# Reshaping a minibinder for a PF14193 domain protein

A tyrosine flanked by phenylalanine and leucine side chains marks the binding site on the target, a PF14193 domain protein from Eubacteriales. Aliphatic and charged residues, mostly on helices, make up much of the remaining site.

Target sequence: MAAIDKIRNDIEKTKAKIAEQQKRLRELEQKAAEEENLEIVRMVKAVKLDNKELSAFLKAYASGRISLPEDMQADLKEQEDSEDEE

Starting binder, 68 residues in three helices: MTIRELIEALAKAKTQEEKERLFFMLIERPQRMYREAASGSDLSKEERNREARAFAKNFVRQLARALQ

In silico complex, binder last:
């Protein structure tokens, strides 16, 4: 086997390892964001916060009647044909 | 403000404008973290947007249940 072929194979293996670690890093970052949200929910439950007005606000947000900050709207849109359909 | 302080302030807010401001402050950090993690992936823009929307919707549903 030619030495260059071994080197090329080692390069491909190294690239694969880098890709695996980058994927793992992204997964950990997503999990950290999920845990932050869960901590917020736990705090709401722990203080036994009961707020019908806030719950109605959150439901309006989920239905699209409340505008999000612009950067969130762009990333969160699922191709809503937003607005003004007669 | 801490997360706890934001939640307590949100519960006391009386105007729609104040509720929106506090809510967006509350979700800004984890939502930004999620978008940044997704932007480093091989996913398409459409796939990343779908995941980010699902992440936000799931959080909103969990929070609404906790407030009942």
């Amino acid at each position: 086997m030619a030495a260059i072929d071994k080197i090329r194979n080692d390069i491909e293996k190294t690239k694969a390892k880098i890709a695996e670690q980058q994927k793992r890093l992204r997964e950990l970052e997503q999990k950290a964001a999920e845990e932050e949200n869960l901590e917020i929910v736990r705090m709401v439950k722990a203080v036994k916060l009961d707020n019908k007005e806030l719950s109605a606000f959150l439901k309006a947000y989920a239905s699209g009647r409340i505008s999000l900050p612009e950067d969130m709207q762009a990333d969160l849109k699922e191709q809503e044909d937003s607005e003004d359909e007669e | 403000m801490t997360i706890r302080e934001l939640i307590e302030a949100l519960a006391k807010a009386k105007t729609q404008e104040e509720k929106e401001r506090l809510f967006f402050m509350l979700i800004e950090r984890p939502q930004r973290m999620y978008r940044e993690a997704a932007s480093g992936s091989d996913l398409s823009k459409e796939e990343r947007n779908r995941e980010a929307r699902a992440f936000a919707k799931n959080f909103v549903r969990q929070l609404a249940r906790a407030l009942q």

All structures and outcomes described here were predicted by computation, and none was checked in an experiment.

In the starting model, the binder laid hydrophobic side chains against target I40, V44, L54, F57, L58 and that tyrosine, Y61. Each design was made from, and compared with, the parent sequence, meaning the best one so far. Target residues are labelled as such, and all others belong to the binder.

## L10M + Q68R

L10 in helix 1 rested against target L54, while terminal Q68 grazed target D50, S55 and K59. After L10M + Q68R, the binder showed a large predicted loss in affinity relative to the parent sequence. No reliable pose emerged. Arginine may have been repelled by target K59, but its effect could not be separated from the methionine's.

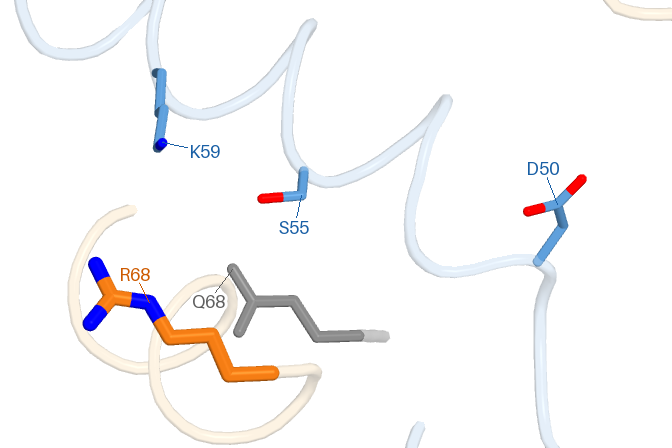
Q68R is shown near target D50, S55 and K59, with the old side chain gray, the new one orange and target residues blue. Dashes in these pictures mark polar contacts in a single prediction; a bond that most other predictions lack is treated as absent in the text.

## K57W

K57 in helix 3 made only glancing contact with target A62. Bearing K57W, the binder was predicted to bind much less strongly. It could not be placed with confidence, perhaps because the bulky indole fitted poorly where a flexible lysine had been.

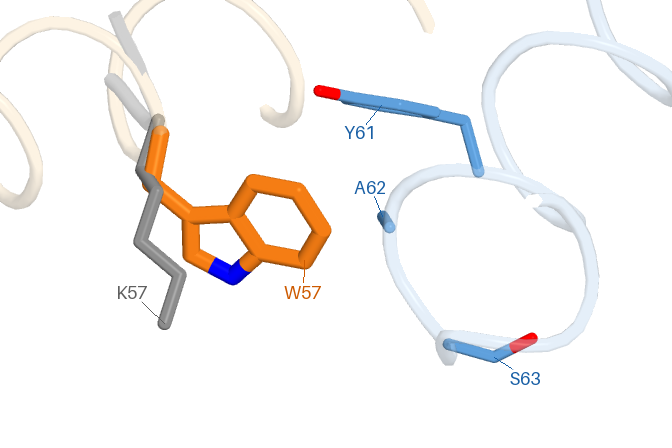
K57W is shown beside target Y61, A62 and S63.

## N58K + V60A

In helix 3, N58 had no stable target contact, and V60 lay against target L58 and Y61. With N58K + V60A, the modelled complex seemed far more tightly bound, and this design became the parent sequence.

A60 kept both partners, and K58 found no steady one. Nearby, A56 and K57 gained contact with target Y61, and R61 with target A62. The smaller alanine plausibly let the helix settle closer, although neither mutation was tried alone.

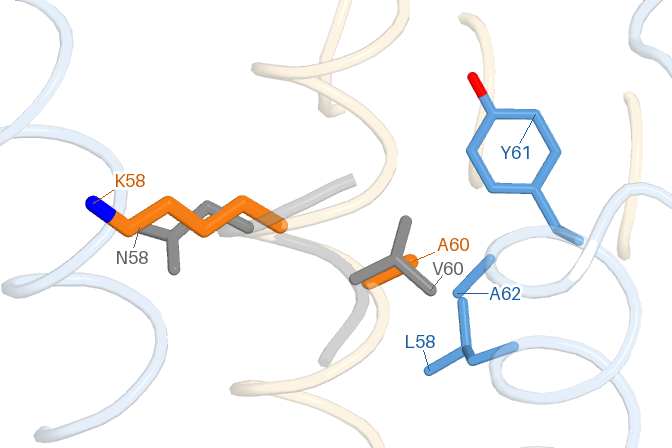
N58K + V60A is shown with target L58, Y61 and A62.

## A56Y

A56 in helix 3 now touched target Y61. Under A56Y, computed affinity went down sharply. Y56 still met target Y61, but F23 lost target F57, suggesting that making room for the ring disturbed the packing of helix 2.

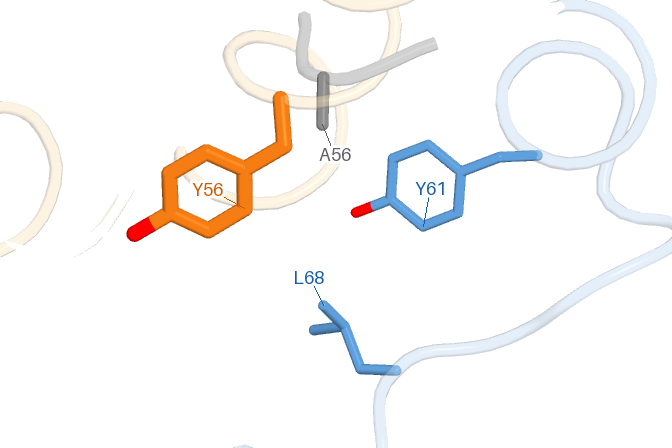
A56Y is shown with target Y61 and L68.

## F23W

F23 in helix 2 nestled among target F57, L58, Y61 and L68. After F23W, the binder showed a large loss in predicted affinity. No dependable pose was found. Tryptophan preserved aromatic character but was probably too large for this hydrophobic cluster.

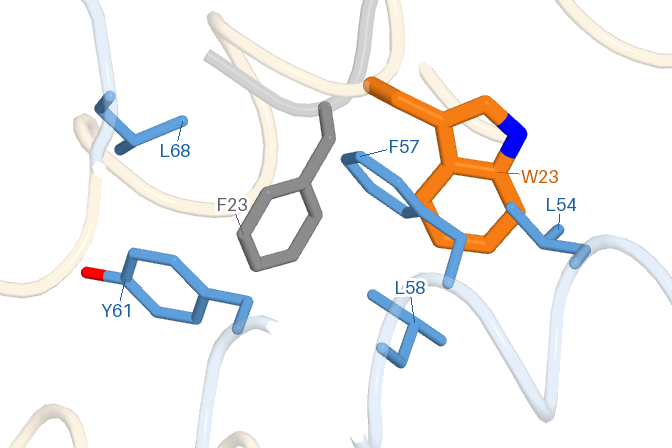
F23W is laid onto the parent's pose among target L54, F57, L58, Y61 and L68.

## A11L + R29Y

A11 in helix 1 touched target L49 and hydrogen-bonded through its backbone to target N51. R29 in helix 2 formed a salt bridge with target E36. Bearing A11L + R29Y, the binder was expected to bind far less strongly. Its placement was uncertain, and either crowding at position 11 or removal of the charge pair could have been responsible.

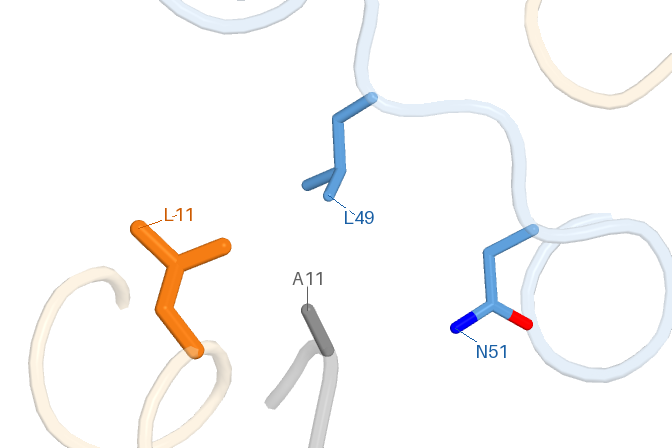
A11L is overlaid on the parent's pose beside target L49 and N51.

## F24L + A60V

F24 in helix 2 brushed target L68, and A60 sat against target L58 and Y61. With F24L + A60V, the predicted complex seemed much more loosely bound. It had no trustworthy pose. Restoring the branched valine may have pushed helix 3 outward, though losing the ring at position 24 could also have mattered.

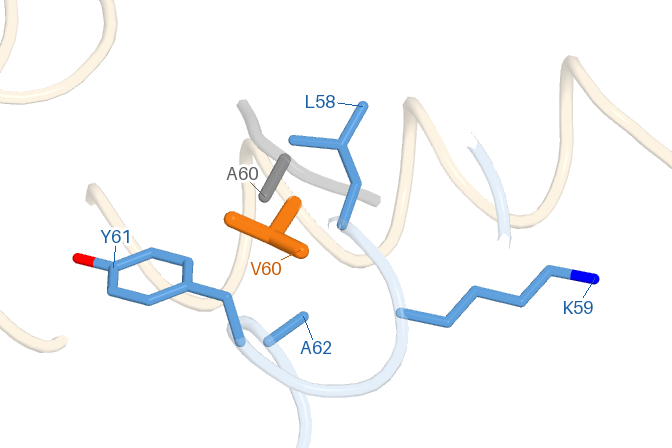
A60V is laid onto the parent's pose near target L58, K59, Y61 and A62.

## F23M + Q68D

F23 contacted target F57, L58, Y61 and L68, while Q68 skimmed target D50, S55 and K59. Under F23M + Q68D, predicted affinity went down.

D68 gained a hydrogen bond to target S55 and a salt bridge with target K59, but M23 reached only target L54 and L58. F24 and I27 picked up contacts as A11 and Q16 lost some. The new polar bonds apparently did not make up for the rearranged packing.

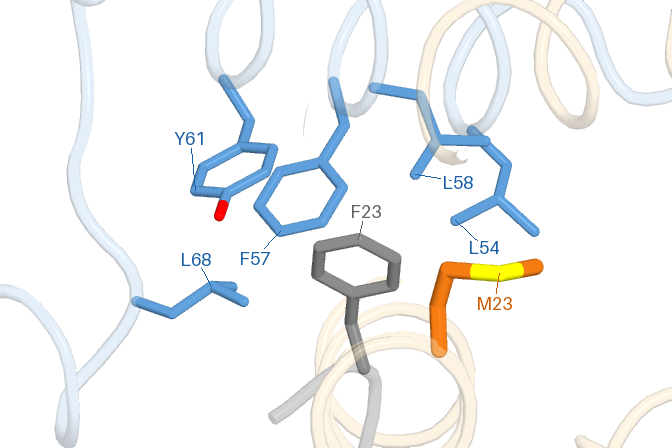
F23M is shown among target L54, F57, L58, Y61 and L68.

## A64Q

A64 in helix 3 fitted against target S55, L58 and K59, with a backbone hydrogen bond to the serine. After A64Q, the binder showed a loss in computed affinity. Q64 kept those neighbours, but A60 lost target L58, and L67 lost its backbone bond to target N51. Despite new contacts from F24 and M33, the longer side chain likely unsettled helix 3.

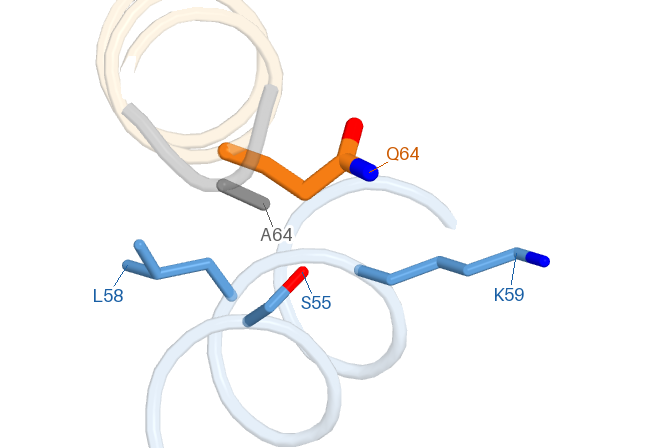
A64Q is shown against target S55, L58 and K59.

## F23S + A60M

F23 and A60 both met target L58 and Y61, with F23 also reaching target F57 and L68. Bearing F23S + A60M, the binder was predicted to bind much more weakly. No convincing pose remained. Serine probably left hydrophobic space unfilled, while methionine may have crowded a close approach.

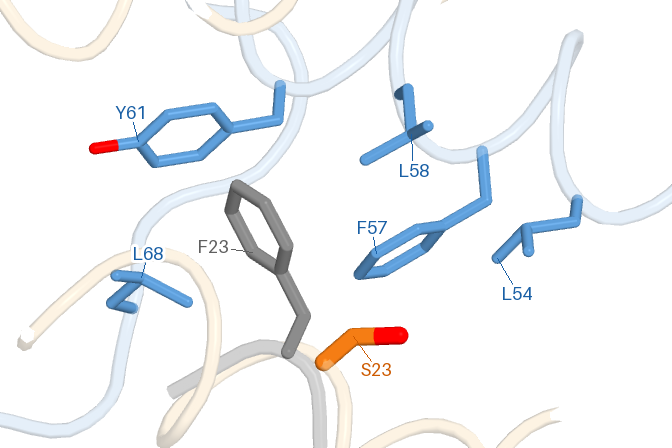
F23S is overlaid on the parent's pose among target L54, F57, L58, Y61 and L68.

## L10R + K45R

L10 touched target L54, and K45 in helix 3 formed a salt bridge with target D81. With L10R + K45R, the modelled complex seemed far more loosely bound.

R10 still touched target L54, but R45 had no lasting partner despite keeping its charge. A11 lost target L49 and N51, and Q16 lost target F57. Both the broken salt bridge and a charge placed against leucine may have been costly.

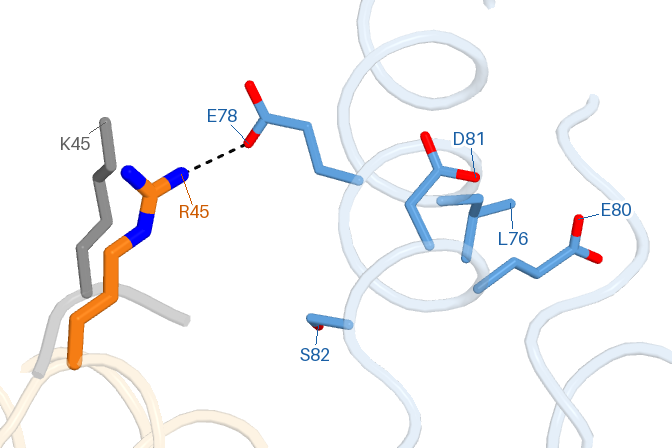
K45R is shown near target L76, E78, E80, D81 and S82.

## F55Y

F55 in helix 3 lay across target A33, E34 and N37. Under F55Y, expected affinity fell steeply. Y55 hydrogen-bonded to target N37 and the backbone of target A33, yet A11, Y34 and A37 lost contacts. A hydroxyl that leaves water needs new partners, and satisfying this one may have strained the wider fit.

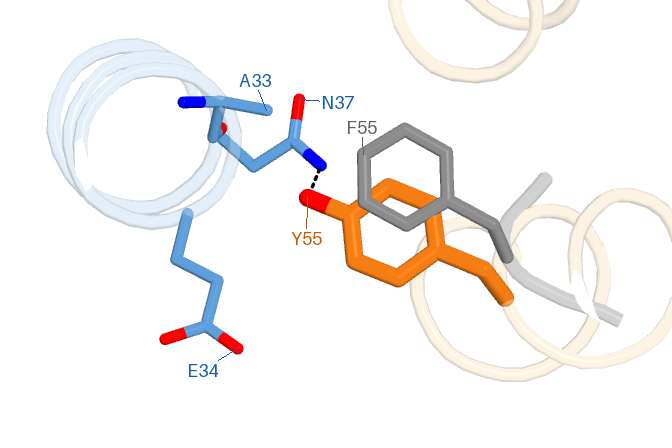
F55Y is shown with target A33, E34 and N37.

## I7Y + L26V

I7 in helix 1 touched target I40 and V44, and L26 in helix 2 also met target I40. After I7Y + L26V, the binder showed a large predicted drop in affinity. Its pose was unresolved. Enlarging one side chain and shortening the other may have spoiled the match to this aliphatic patch.

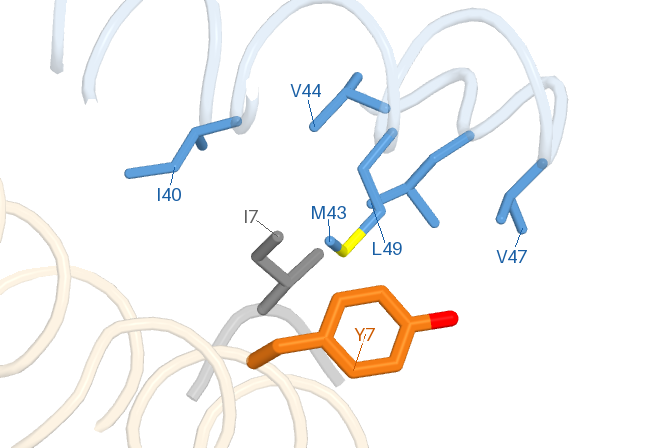
I7Y is laid onto the parent's pose near target I40, M43, V44, V47 and L49.

## F24E

F24 had only slight contact with target L68. Bearing F24E, the binder was predicted to bind far less strongly. No reliable pose was obtained, and the light original contact hardly explained such a loss. A carboxylate may have been poorly tolerated beside the target's nonpolar loop residues.

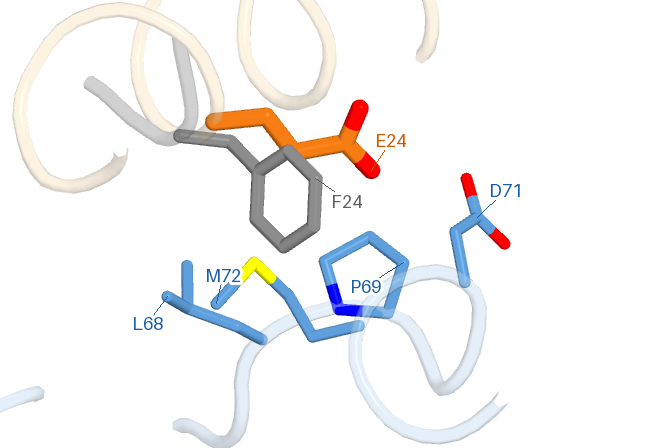
F24E is overlaid on the parent's pose near target L68, P69, D71 and M72.

## P30K

P30, within helix 2, grazed target A33, E36 and N37. With P30K, the computed complex seemed more tightly bound, and this design became the parent sequence.

K30 formed a salt bridge with target E36, hydrogen-bonded to target N37 and leaned on target I40. The pose shifted: A11, Q16 and F23 gained target V47, L54 and V44 respectively, while I3, I7 and L10 lost contacts. Lysine's charged tip and nonpolar stem likely suited this mixed surface, and removing proline may also have relaxed the helix.

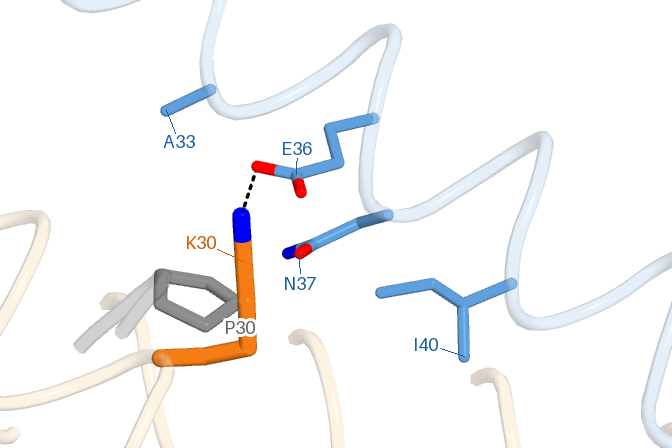
P30K is shown with target A33, E36, N37 and I40.

## Q16E

Q16 in helix 2 now rested against target E53 and L54. Under Q16E, predicted affinity held about steady, and the mutation was not kept. E16 retained target L54 and hydrogen-bonded to target N51, but repulsion from nearby target E53 may have cancelled any benefit.

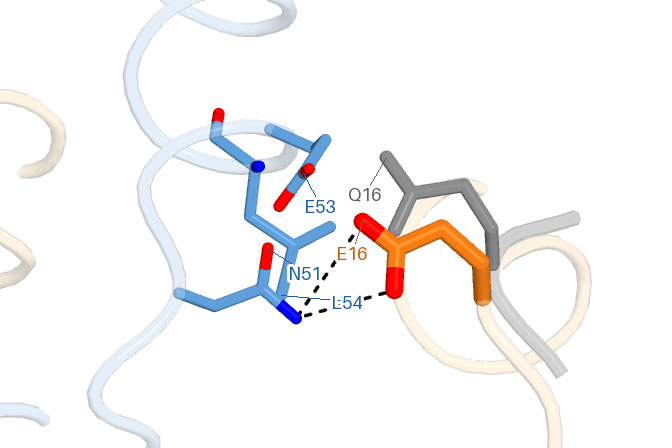
Q16E is shown beside target N51, E53 and L54.

## R35N + A60V

R35 in helix 2 touched target Q79 and formed a salt bridge with target E83, while A60 met target Y61. After R35N + A60V, the binder showed a large loss in modelled affinity. It could not be reliably positioned. Valine may again have been too bulky, although removing the arginine's charge offered another explanation.

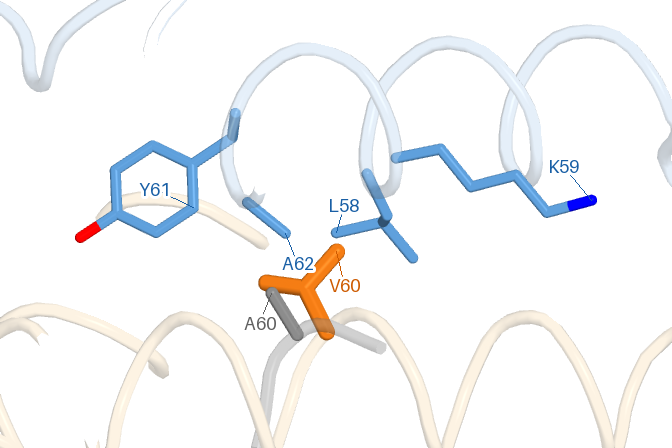
A60V is laid onto the parent's pose beside target L58, K59, Y61 and A62.

## K19M + A38L

In helix 2, K19 lay against target L54, and A38 had no consistent partner. Bearing K19M + A38L, the binder was predicted to bind with roughly unchanged strength, so the parent sequence stayed. M19 kept target L54, presumably standing in for lysine's nonpolar stem. L38 only brushed target R26, and Y34 lost its hydrogen bond to target Q30.

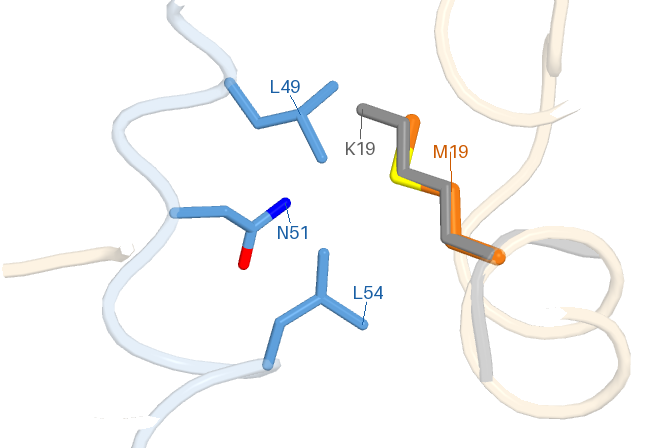
K19M is shown near target L49, N51 and L54.

## E20A + A38L

E20 in helix 2 sat against target F57, while A38 still lacked a steady contact. With E20A + A38L, the predicted complex seemed more tightly bound, and both mutations were kept.

A20 retained target F57, and L38 now settled against target R26. Q16 gained a hydrogen bond to target E53 and K45 engaged target D81, while F23, F24 and E28 lost some packing. Removing a charge beside an aromatic ring plausibly helped. The neutral result for K19M + A38L pointed toward E20A without isolating it.

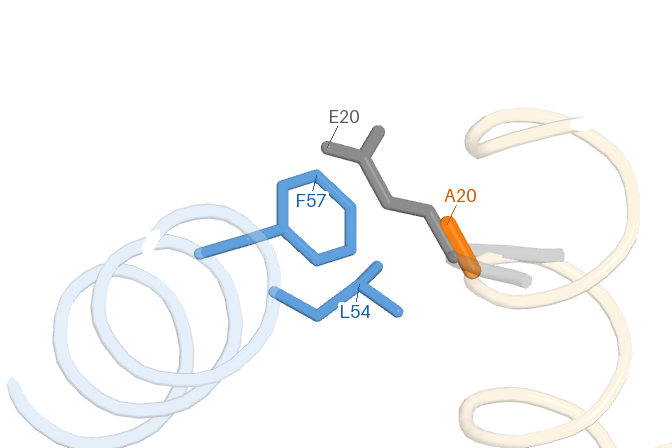
E20A is shown with target L54 and F57.

## N58K + V60A + P30K + E20A + A38L

The best design overall carried these five mutations. It was predicted to bind far more strongly than the starting binder, and its interface was modelled with confidence.

Final sequence: MTIRELIEALAKAKTQEEKARLFFMLIERKQRMYREALSGSDLSKEERNREARAFAKKFARQLARALQ

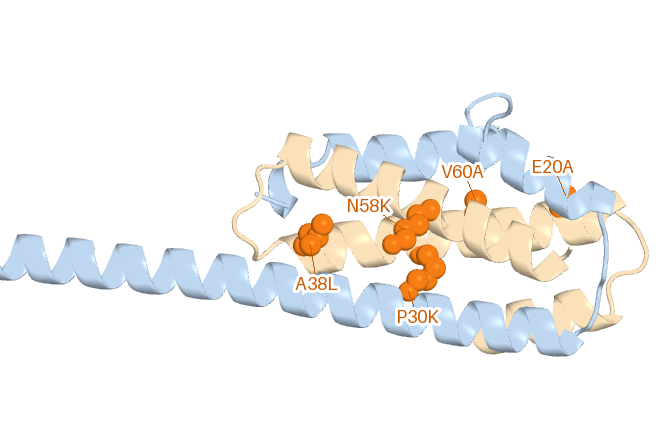
The whole final complex is shown with the target pale blue, the binder pale orange and side chains that differ from the start as orange spheres.

## What this target wants from a binder

The predictions favored a closely fitted hydrophobic centre. F23 covered target V44, L49 and L58, F24 spanned target F57, Y61, L68, P69 and M72, and F55 lay on target A33 and N37. Phenylalanine fared best at all three positions, with I7, F59, L63 and L67 extending the nonpolar surface. The favored designs had small alanines at positions 56, 60 and 64, where helix 3 ran past target S55 to Y61, although position 60 was never changed alone.

Around that centre, the predictions favored lysine at position 30, facing target E36 and N37. They also favored, as a pair, alanine at 20 against target F57 and leucine at 38 against target R26.

They argued against extra bulk at 56, 57 or 64, and probably at 60, as well as tryptophan at 23, glutamate at 24 and tyrosine at 55. New hydrogen bonds and salt bridges did not ensure a predicted gain, and had to be weighed against the packing lost elsewhere.